# Predicted effects of CDR mutations in a nanobody against a GIY-YIG nuclease family protein

## Sequences and target site

The target was a GIY-YIG nuclease family protein from Bacteroidota, and the binder was a nanobody of 125 residues. Residues were numbered sequentially along each chain.

Target sequence: MPELFYIYVLESLSSNKRYVGMTIDINRRLKEHNAGKSKFTNAFKPWKIIYSETANSRKSARGREKYLKSAAGRRFLKNIFSLND

Starting binder sequence: QVQLQESGGGLVQAGGSLRLSCAASGGTSSIYTMGWFRQAPGKEREFVAASRVTTGSTYYADSVRGRFTISRDNAKNTVYLEMNSLKPEDTAVYYCAAFTHYVAGPVPAELADFWGQGTQVTVSS

Here is the predicted structure of the unmutated complex.
Amino acid sequence: MPELFYIYVLESLSSNKRYVGMTIDINRRLKEHNAGKSKFTNAFKPWKIIYSETANSRKSARGREKYLKSAAGRRFLKNIFSLND
Amino acid sequence: QVQLQESGGGLVQAGGSLRLSCAASGGTSSIYTMGWFRQAPGKEREFVAASRVTTGSTYYADSVRGRFTISRDNAKNTVYLEMNSLKPEDTAVYYCAAFTHYVAGPVPAELADFWGQGTQVTVSS
Repeated sequence: MPELFYIYVLESLSSNKRYVGMTIDINRRLKEHNAGKSKFTNAFKPWKIIYSETANSRKSARGREKYLKSAAGRRFLKNIFSLND
Repeated sequence: QVQLQESGGGLVQAGGSLRLSCAASGGTSSIYTMGWFRQAPGKEREFVAASRVTTGSTYYADSVRGRFTISRDNAKNTVYLEMNSLKPEDTAVYYCAAFTHYVAGPVPAELADFWGQGTQVTVSS
């Protein structure tokens, strides 16, 4: 069975830092970030998910991850979140 | 405190239609996405459909695409699930869910921030 790939954006509750990642198991991955499993995400925990999407292949997910990390992706996120402020 | 109230469930024959409603009340300004999950006996709660509050963008599980339509009345803070061409496999408790984040596709139930009490949908053959 093809697996779903999650592309997600986190925002630190303790700062304004954001993190873009991808995973096949978003529940486990978020727990890892909040448990301090990496040097970067440990420094700014706890984290809250602010965006999620899915892709049907690793290649597509990597493309979306790269896009969301880009200037164009930041503008996209700014636009969708500014509608609720 | 956000509260979600479902209605519209019931018994229907295969091939039939139902429309579910979910009204949100309380501090709803924090909700970016509302949607529907369902849980059949002995199975995990699974994603059905979601709609972004401000834009109305919609996302569906593959199993319901083309048969179910999610829509929203922003003035009433209400989301609807129009279910057509129902199959016995659609029998489940349907739960309204709300998210304080933007959801652009299927997600696990654990990511929902608020839940309704559920409404039973039974599709007989």

All structures and all effects on binding reported here were computed by a structure prediction model; none was measured in a laboratory.

The target site combined a strand, Ile49 to Thr54, with helical residues Ile26, Asn27, Ile80, Phe81, Leu83 and Asn84. Tyr6 and Leu4 lay nearby. It was therefore largely apolar, with polar groups at its edges. In the starting design, CDR3 of the binder supplied most contacts. Binder Tyr102 and Ala104 paired backbone to backbone with the target strand, while binder Tyr32 (CDR1) and Thr54 (CDR2) reached the helical residues near the target's C-terminus.

## CDR3 along the target strand

Incorporating Arg52Lys/Tyr102Arg was predicted to reduce affinity greatly, so the starting design remained the template. Arg52, in CDR2, had only grazed target Ile80. Tyr102, in CDR3, had paired with the backbone of target Ile50 and Ser52 and lain against Tyr51 and Ile80. Neither replacement was placed confidently against the target. A likely reason is that the charge of Arg102 suited the apolar Ile80 surface poorly.

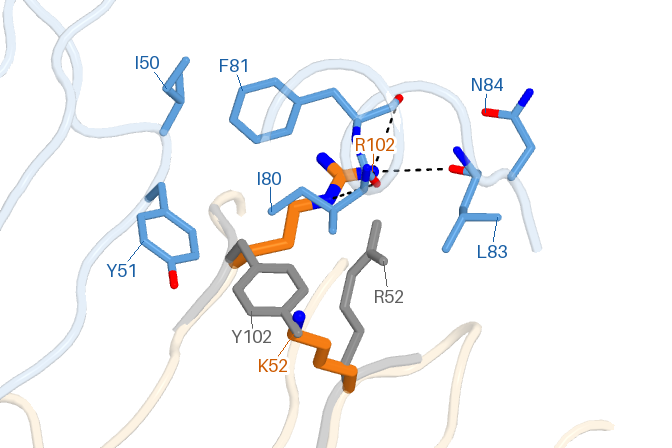
Close-up of Tyr102Arg and Arg52Lys, with the old side chains in gray, the new ones in orange and target residues including Ile50, Tyr51, Ile80 and Phe81 in blue. Only one of the repeated predictions is pictured each time, with dashes for its possible hydrogen bonds; only those that persist from model to model count as bonds in the text.

The next mutant was His101Leu/Ala104Lys/Pro106Ser, all in CDR3. By prediction it did not change binding appreciably, and the template was kept. Leu101 still covered target Ile49, Ile50 and Tyr51 but lost the hydrogen bond of His101 to Ser52. Lys104 kept the backbone pairing with Ser52 and added Thr54, although its charge sat near target Arg64. Ser106 made only slight contact where Pro106 had rested on target Thr54. These gains and losses may have offset one another.

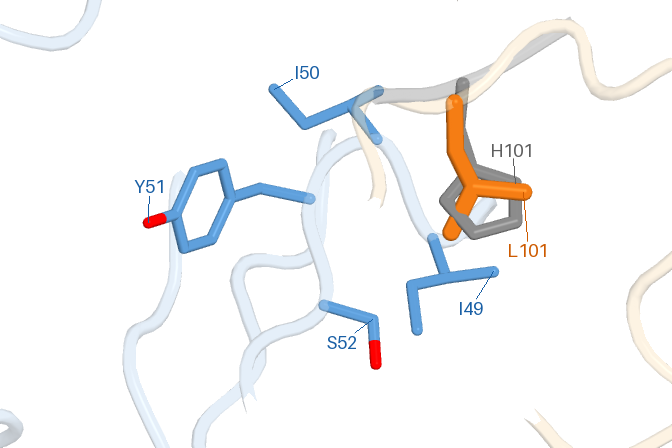
Close-up of His101Leu with target residues Ile49, Ile50, Tyr51 and Ser52.

For mutant Arg52Glu/Tyr102Gln, the predicted outcome was a binder likely looser than the template, which stayed unchanged. The same CDR2 and CDR3 positions were involved as in the first mutant, now with an acid at 52 and a neutral polar side chain at 102. Again, neither new residue had a reliable placement. Gln102 was probably too polar to replace Tyr102 beside target Ile80, but the contribution of Glu52 could not be separated.

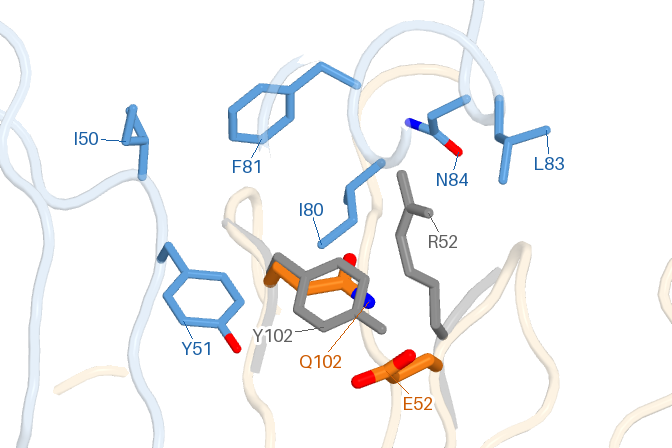
Close-up of Tyr102Gln and Arg52Glu with target residues including Ile50, Tyr51, Ile80 and Phe81.

Mutant His101Ile/Pro108Thr was tested on the same template; its predicted affinity decreased. Ile101 retained the contacts of His101 with target Ile49, Ile50 and Tyr51, but not the hydrogen bond to Ser52. Farther along CDR3, Pro108 had covered target Tyr6, Ile26 and Asn27, whereas Thr108 only touched Tyr6. Binder Glu110 also lost its hydrogen bond to target Asn27. The smaller contact area at 108 may have contributed, though the two mutations were not separated. The template was retained.

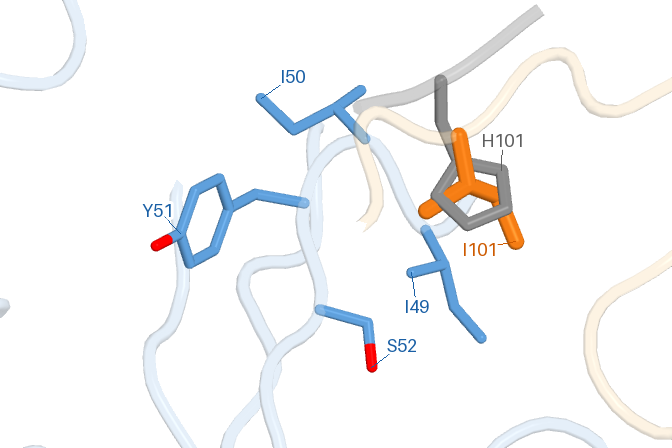
Close-up of His101Ile with target residues Ile49, Ile50, Tyr51 and Ser52.

## CDR1 and the Ala104 position

Under Tyr32Ile/Ala104Thr, the predicted affinity of the binder moved sharply downward, and the template did not change. Tyr32, in CDR1, had lain against target Phe81 and Asn84. Ala104, in CDR3, had paired with the backbone of Ser52 and touched Glu53. The model placed neither Ile32 nor Thr104 confidently. Loss of the aromatic ring at 32 may have mattered, but the contacts did not show which mutation was responsible.

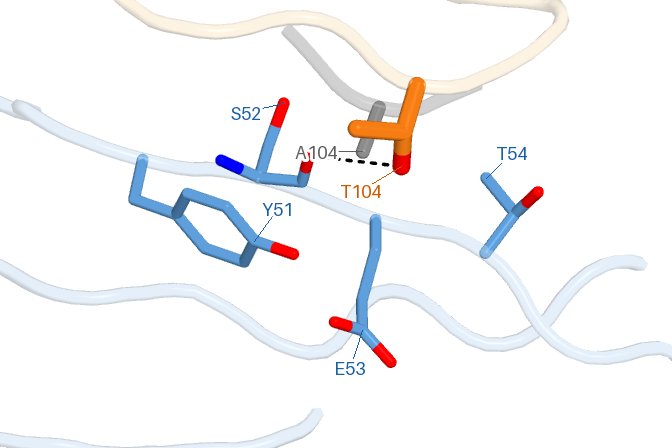
Close-up of Ala104Thr with target residues Tyr51, Ser52, Glu53 and Thr54.

Incorporating Ala104Thr/Glu110Gly was likewise predicted to reduce affinity by a large margin, leaving the template in place. Ala104 had the strand contacts just described, and Glu110, near the end of CDR3, had hydrogen bonded to target Asn27. Neither substitute was placed with confidence. Gly110 had no side chain with which to replace that bond, a plausible part of the loss. The role of Thr104 remained unclear, since the bulkier Lys104 had been tolerated in an earlier combination.

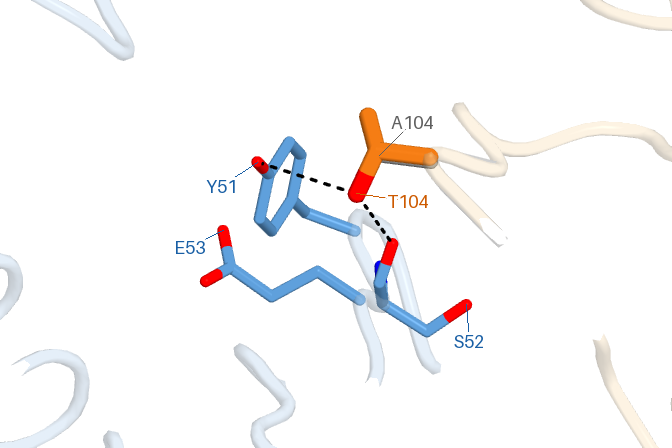
Close-up of Ala104Thr with target residues Tyr51, Ser52 and Glu53.

Tyr32His/His101Met/Gly105Asn combined one CDR1 mutation with two in CDR3. It was predicted to hurt binding, and the template was kept. His32 held no stable contact with the target, whereas Tyr32 had met Phe81 and Asn84. Met101 kept Ile49 and Ile50 but lost Tyr51 and the hydrogen bond to Ser52. Asn105 gained backbone hydrogen bonding with target Thr54, while binder Pro108 lost its contacts with Ile26 and Asn27. The gain at 105 apparently did not compensate for the losses elsewhere.

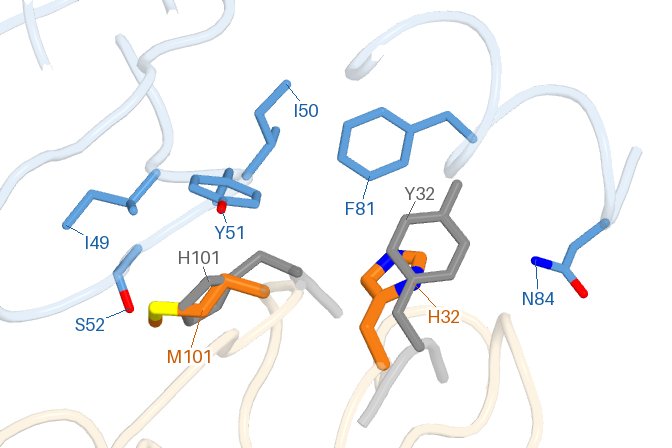
Close-up of His101Met and Tyr32His with target residues including Ile49, Ile50, Ser52, Phe81 and Asn84.

## The 101 and 102 pair

For mutant His101Phe/Tyr102Ile, the predicted outcome was a binder likely much tighter than the template, and this mutant became the new template. Phe101 kept the contacts with target Ile49, Ile50 and Tyr51 without the hydrogen bond of His101 to Ser52. Ile102 preserved the backbone pairing with Ile50 and Ser52, stayed on Tyr51 and Ile80, and added Phe81. Two more apolar side chains on an apolar surface offered a reasonable explanation, although the pair was not split.

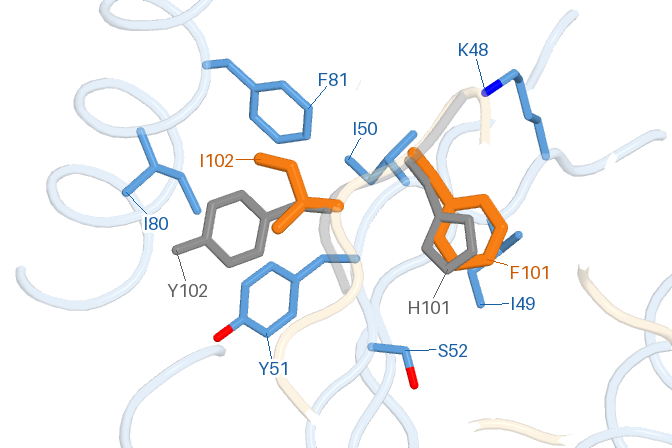
Close-up of Tyr102Ile and His101Phe with target residues including Ile49, Ile50, Tyr51, Ile80 and Phe81.

## The later part of CDR3

Mutant Pro106Arg/Leu111Asp was built on the new template; its predicted affinity decreased greatly, and it was not carried forward. Pro106 had rested on target Leu4 and Thr54, and Leu111 on Ile26. Neither charged replacement found a confident position. Placing charge beside apolar Leu4 and Ile26 was probably unfavorable, but the separate effects were not resolved.

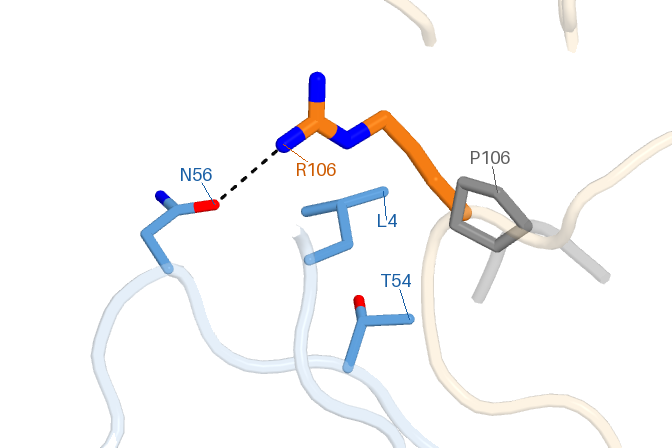
Close-up of Pro106Arg with target residues Leu4, Thr54 and Asn56.

Under Tyr32Arg/Pro106Ile/Val107Pro, the predicted affinity of the binder moved plainly upward, and the mutant became the template. In CDR1, Arg32 only grazed target Asn84 and Asp85, giving up the contacts of Tyr32 with Phe81 and Asn84. In CDR3, Ile106 stayed on Leu4 and gained a backbone hydrogen bond to target Thr54; Pro107, like Val107, barely met Tyr6. Binder Ile102 and Leu111 gained contacts with Asn84 and Asn27, respectively. Apolar Ile106 beside Leu4 may have helped, but no single mutation could be credited.

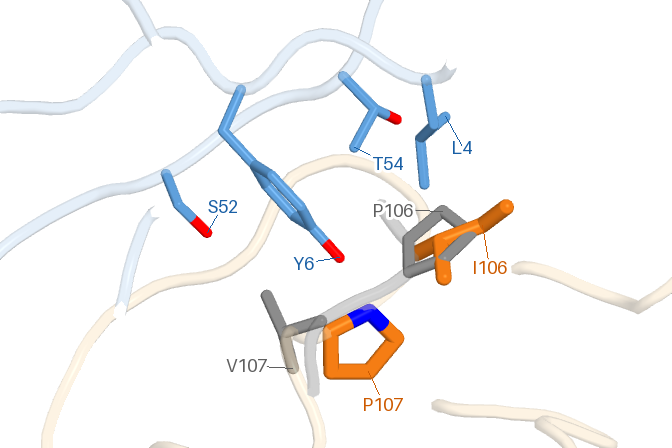
Close-up of Pro106Ile and Val107Pro with target residues Leu4, Tyr6, Ser52 and Thr54.

## CDR2 beside the target's C-terminus

Incorporating Thr54Ala/Ser57Ala/Val103Ser was predicted not to alter affinity noticeably, and the template stood. Binder Thr54, in CDR2, had lain against target Leu83 and Asn84; Ala54 instead contacted Asp85, including through a backbone hydrogen bond. Position 57, also in CDR2, had no steady target contact before or after. Position 103, in CDR3, barely touched Ser52 in either form. The exchange of contacts at 54 may explain the small net effect.

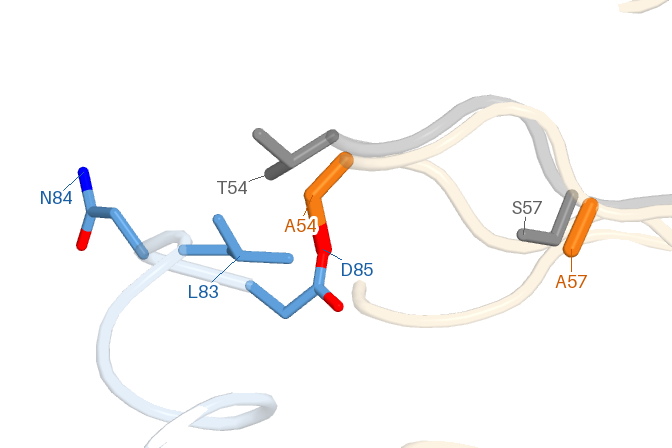
Close-up of Thr54Ala and Ser57Ala with target residues Leu83, Asn84 and Asp85.

Thr54Ile/Pro107Leu paired a CDR2 mutation with one in CDR3. It was predicted to hurt binding badly, so the template was retained. Ile54 kept target Asn84 but lost Leu83, while Leu107 touched Tyr6 as lightly as Pro107 had. The bulk of Ile54 may have fitted poorly where Ala54 had been tolerated, but the modest contact changes did not fully account for so large a fall.

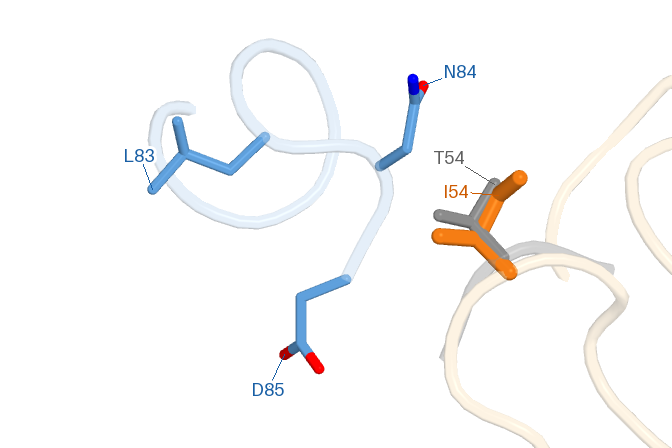
Close-up of Thr54Ile with target residues Leu83, Asn84 and Asp85.

## CDR3 and CDR1 revisited

For mutant Phe101His/Ile102Tyr, the predicted outcome was a binder likely far looser than the template, which was kept. This restored the starting residues at both positions. His101 regained target Tyr51 and the hydrogen bond to Ser52, and Tyr102 kept its backbone pairing but lost side-chain contact with Tyr51 and Asn84. The added polarity probably suited this apolar patch less well, despite the extra hydrogen bond.

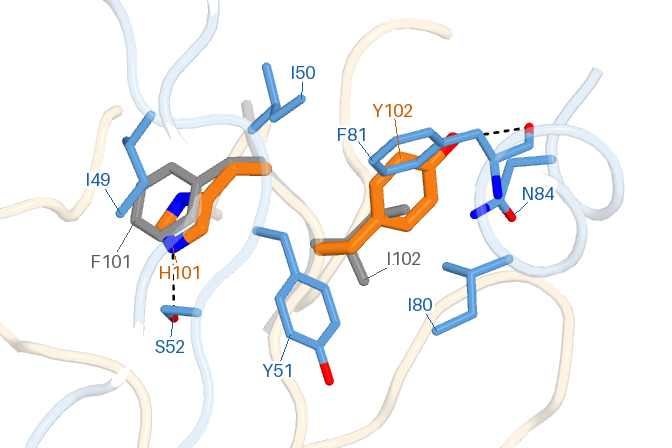
Close-up of Ile102Tyr and Phe101His with target residues including Ile49, Ile50, Ser52, Ile80 and Phe81.

Mutant Arg32Tyr/Thr54Ser/Ile106His was then compared with the same template; its predicted affinity decreased, and it was set aside. Tyr32 regained contact with target Asn84. Ser54 kept Leu83 and Asn84 and added a hydrogen bond to Asn84. His106 stayed on Leu4, touched target Thr54 and hydrogen bonded to Tyr6. The contacts thus did not explain the loss, although His106 was more polar than Ile106 beside Leu4.

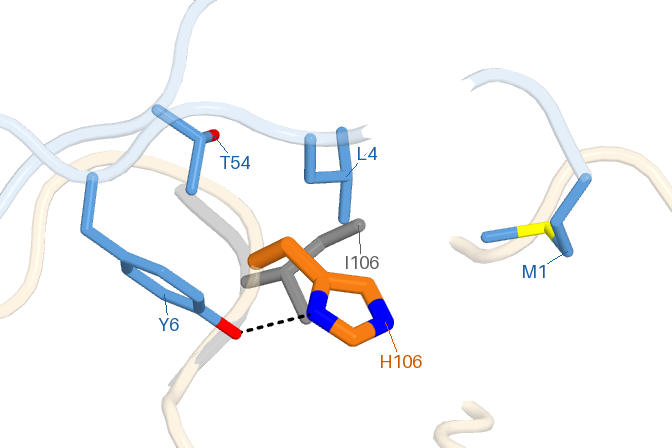
Close-up of Ile106His with target residues Met1, Leu4, Tyr6 and Thr54.

Under Arg32Ser/Val103Pro, the predicted affinity of the binder moved steeply downward, and the template remained. Arg32 had lain near target Asn84 and Asp85, and Val103 near Ser52, both only lightly. Neither replacement was positioned confidently. Ser32 removed a positive charge near acidic Asp85, a possible contribution, but such weak starting contacts did not explain the size of the drop.

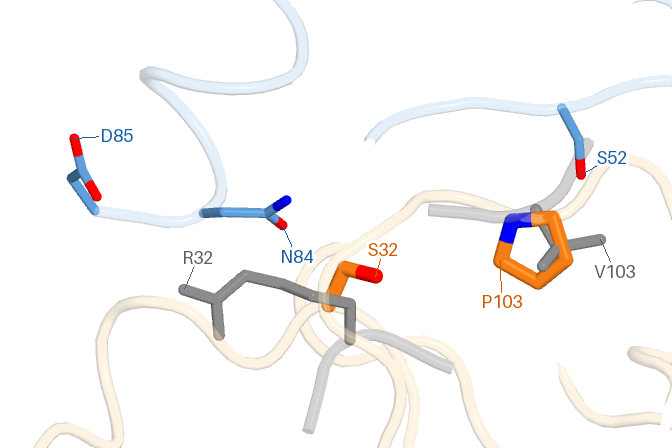
Close-up of Arg32Ser and Val103Pro with target residues Ser52, Asn84 and Asp85.

Incorporating Phe101His/Ile102Tyr/Ile106Pro was predicted to reduce affinity drastically, and the template was again unchanged. His101 regained the hydrogen bond to Ser52, and Tyr102 gained one to Asn84. Pro106, however, had no steady target contact, whereas Ile106 had held Leu4 and hydrogen bonded through its backbone to target Thr54. Loss of apolar contact at 106 may have added to the poorer match at 101 and 102.

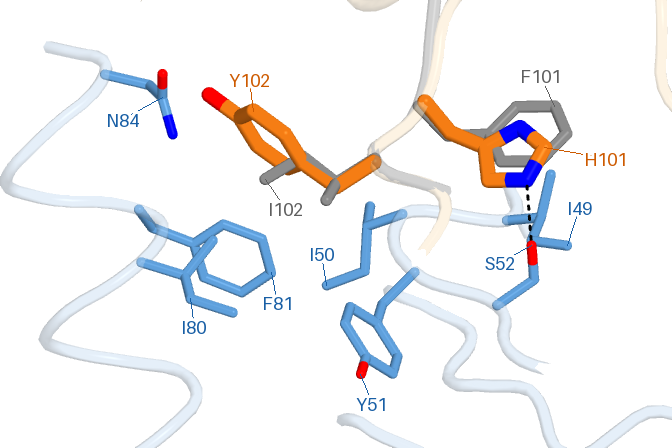
Close-up of Ile102Tyr and Phe101His with target residues including Ile49, Ile50, Ser52, Ile80 and Asn84.

## The final complex

The best predicted design was the mutant carrying Tyr32Arg, His101Phe, Tyr102Ile, Pro106Ile and Val107Pro relative to the start. Its predicted affinity was far above that of the starting design, and its interface was modelled with confidence.

Final binder sequence: QVQLQESGGGLVQAGGSLRLSCAASGGTSSIRTMGWFRQAPGKEREFVAASRVTTGSTYYADSVRGRFTISRDNAKNTVYLEMNSLKPEDTAVYYCAAFTFIVAGIPPAELADFWGQGTQVTVSS

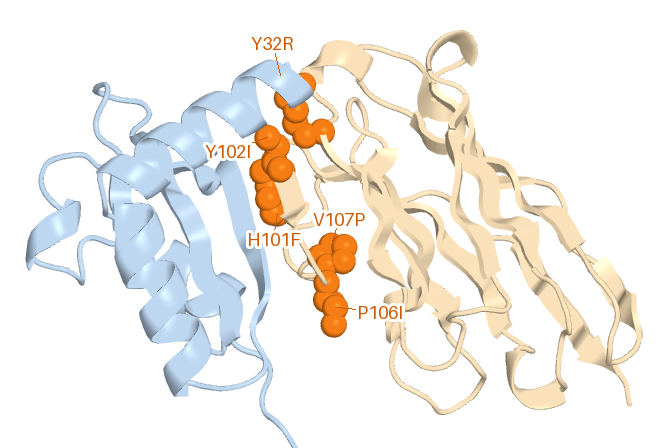
The whole final complex, with the target in pale blue, the binder in pale orange and the side chains that differ from the start as orange spheres.

## What this target wants from a binder

The predictions favored a CDR3 that paired with the target strand through its backbone and covered the neighboring surface with apolar side chains. Position 102 carried much of this role. Ile was favored there beside Ile80 and Phe81, while Arg and Gln appeared only in weaker mutants. At 101, Phe was favored together with Ile102; Leu101 occurred in a mutant that matched its template, so the benefit of Phe alone was unproven.

Ala104 was best kept. Both Thr104 combinations fell sharply, although Lys104 was tolerated in one mixture. At 106, apolar Ile was favored beside Leu4, and Arg was best avoided. Pro108, Glu110 and Leu111 were worth retaining for their contacts around Ile26 and Asn27, though their replacements were tested only alongside other mutations.

In CDR2, position 54 favored a small side chain: Thr and Ala served similarly, while Ile accompanied a large loss. In CDR1, Arg32 belonged to the best design, but its own contribution remained uncertain. Overall, the predictions advised against trading apolar cover for polar groups at 102, and against judging a mutation by its added hydrogen bonds alone.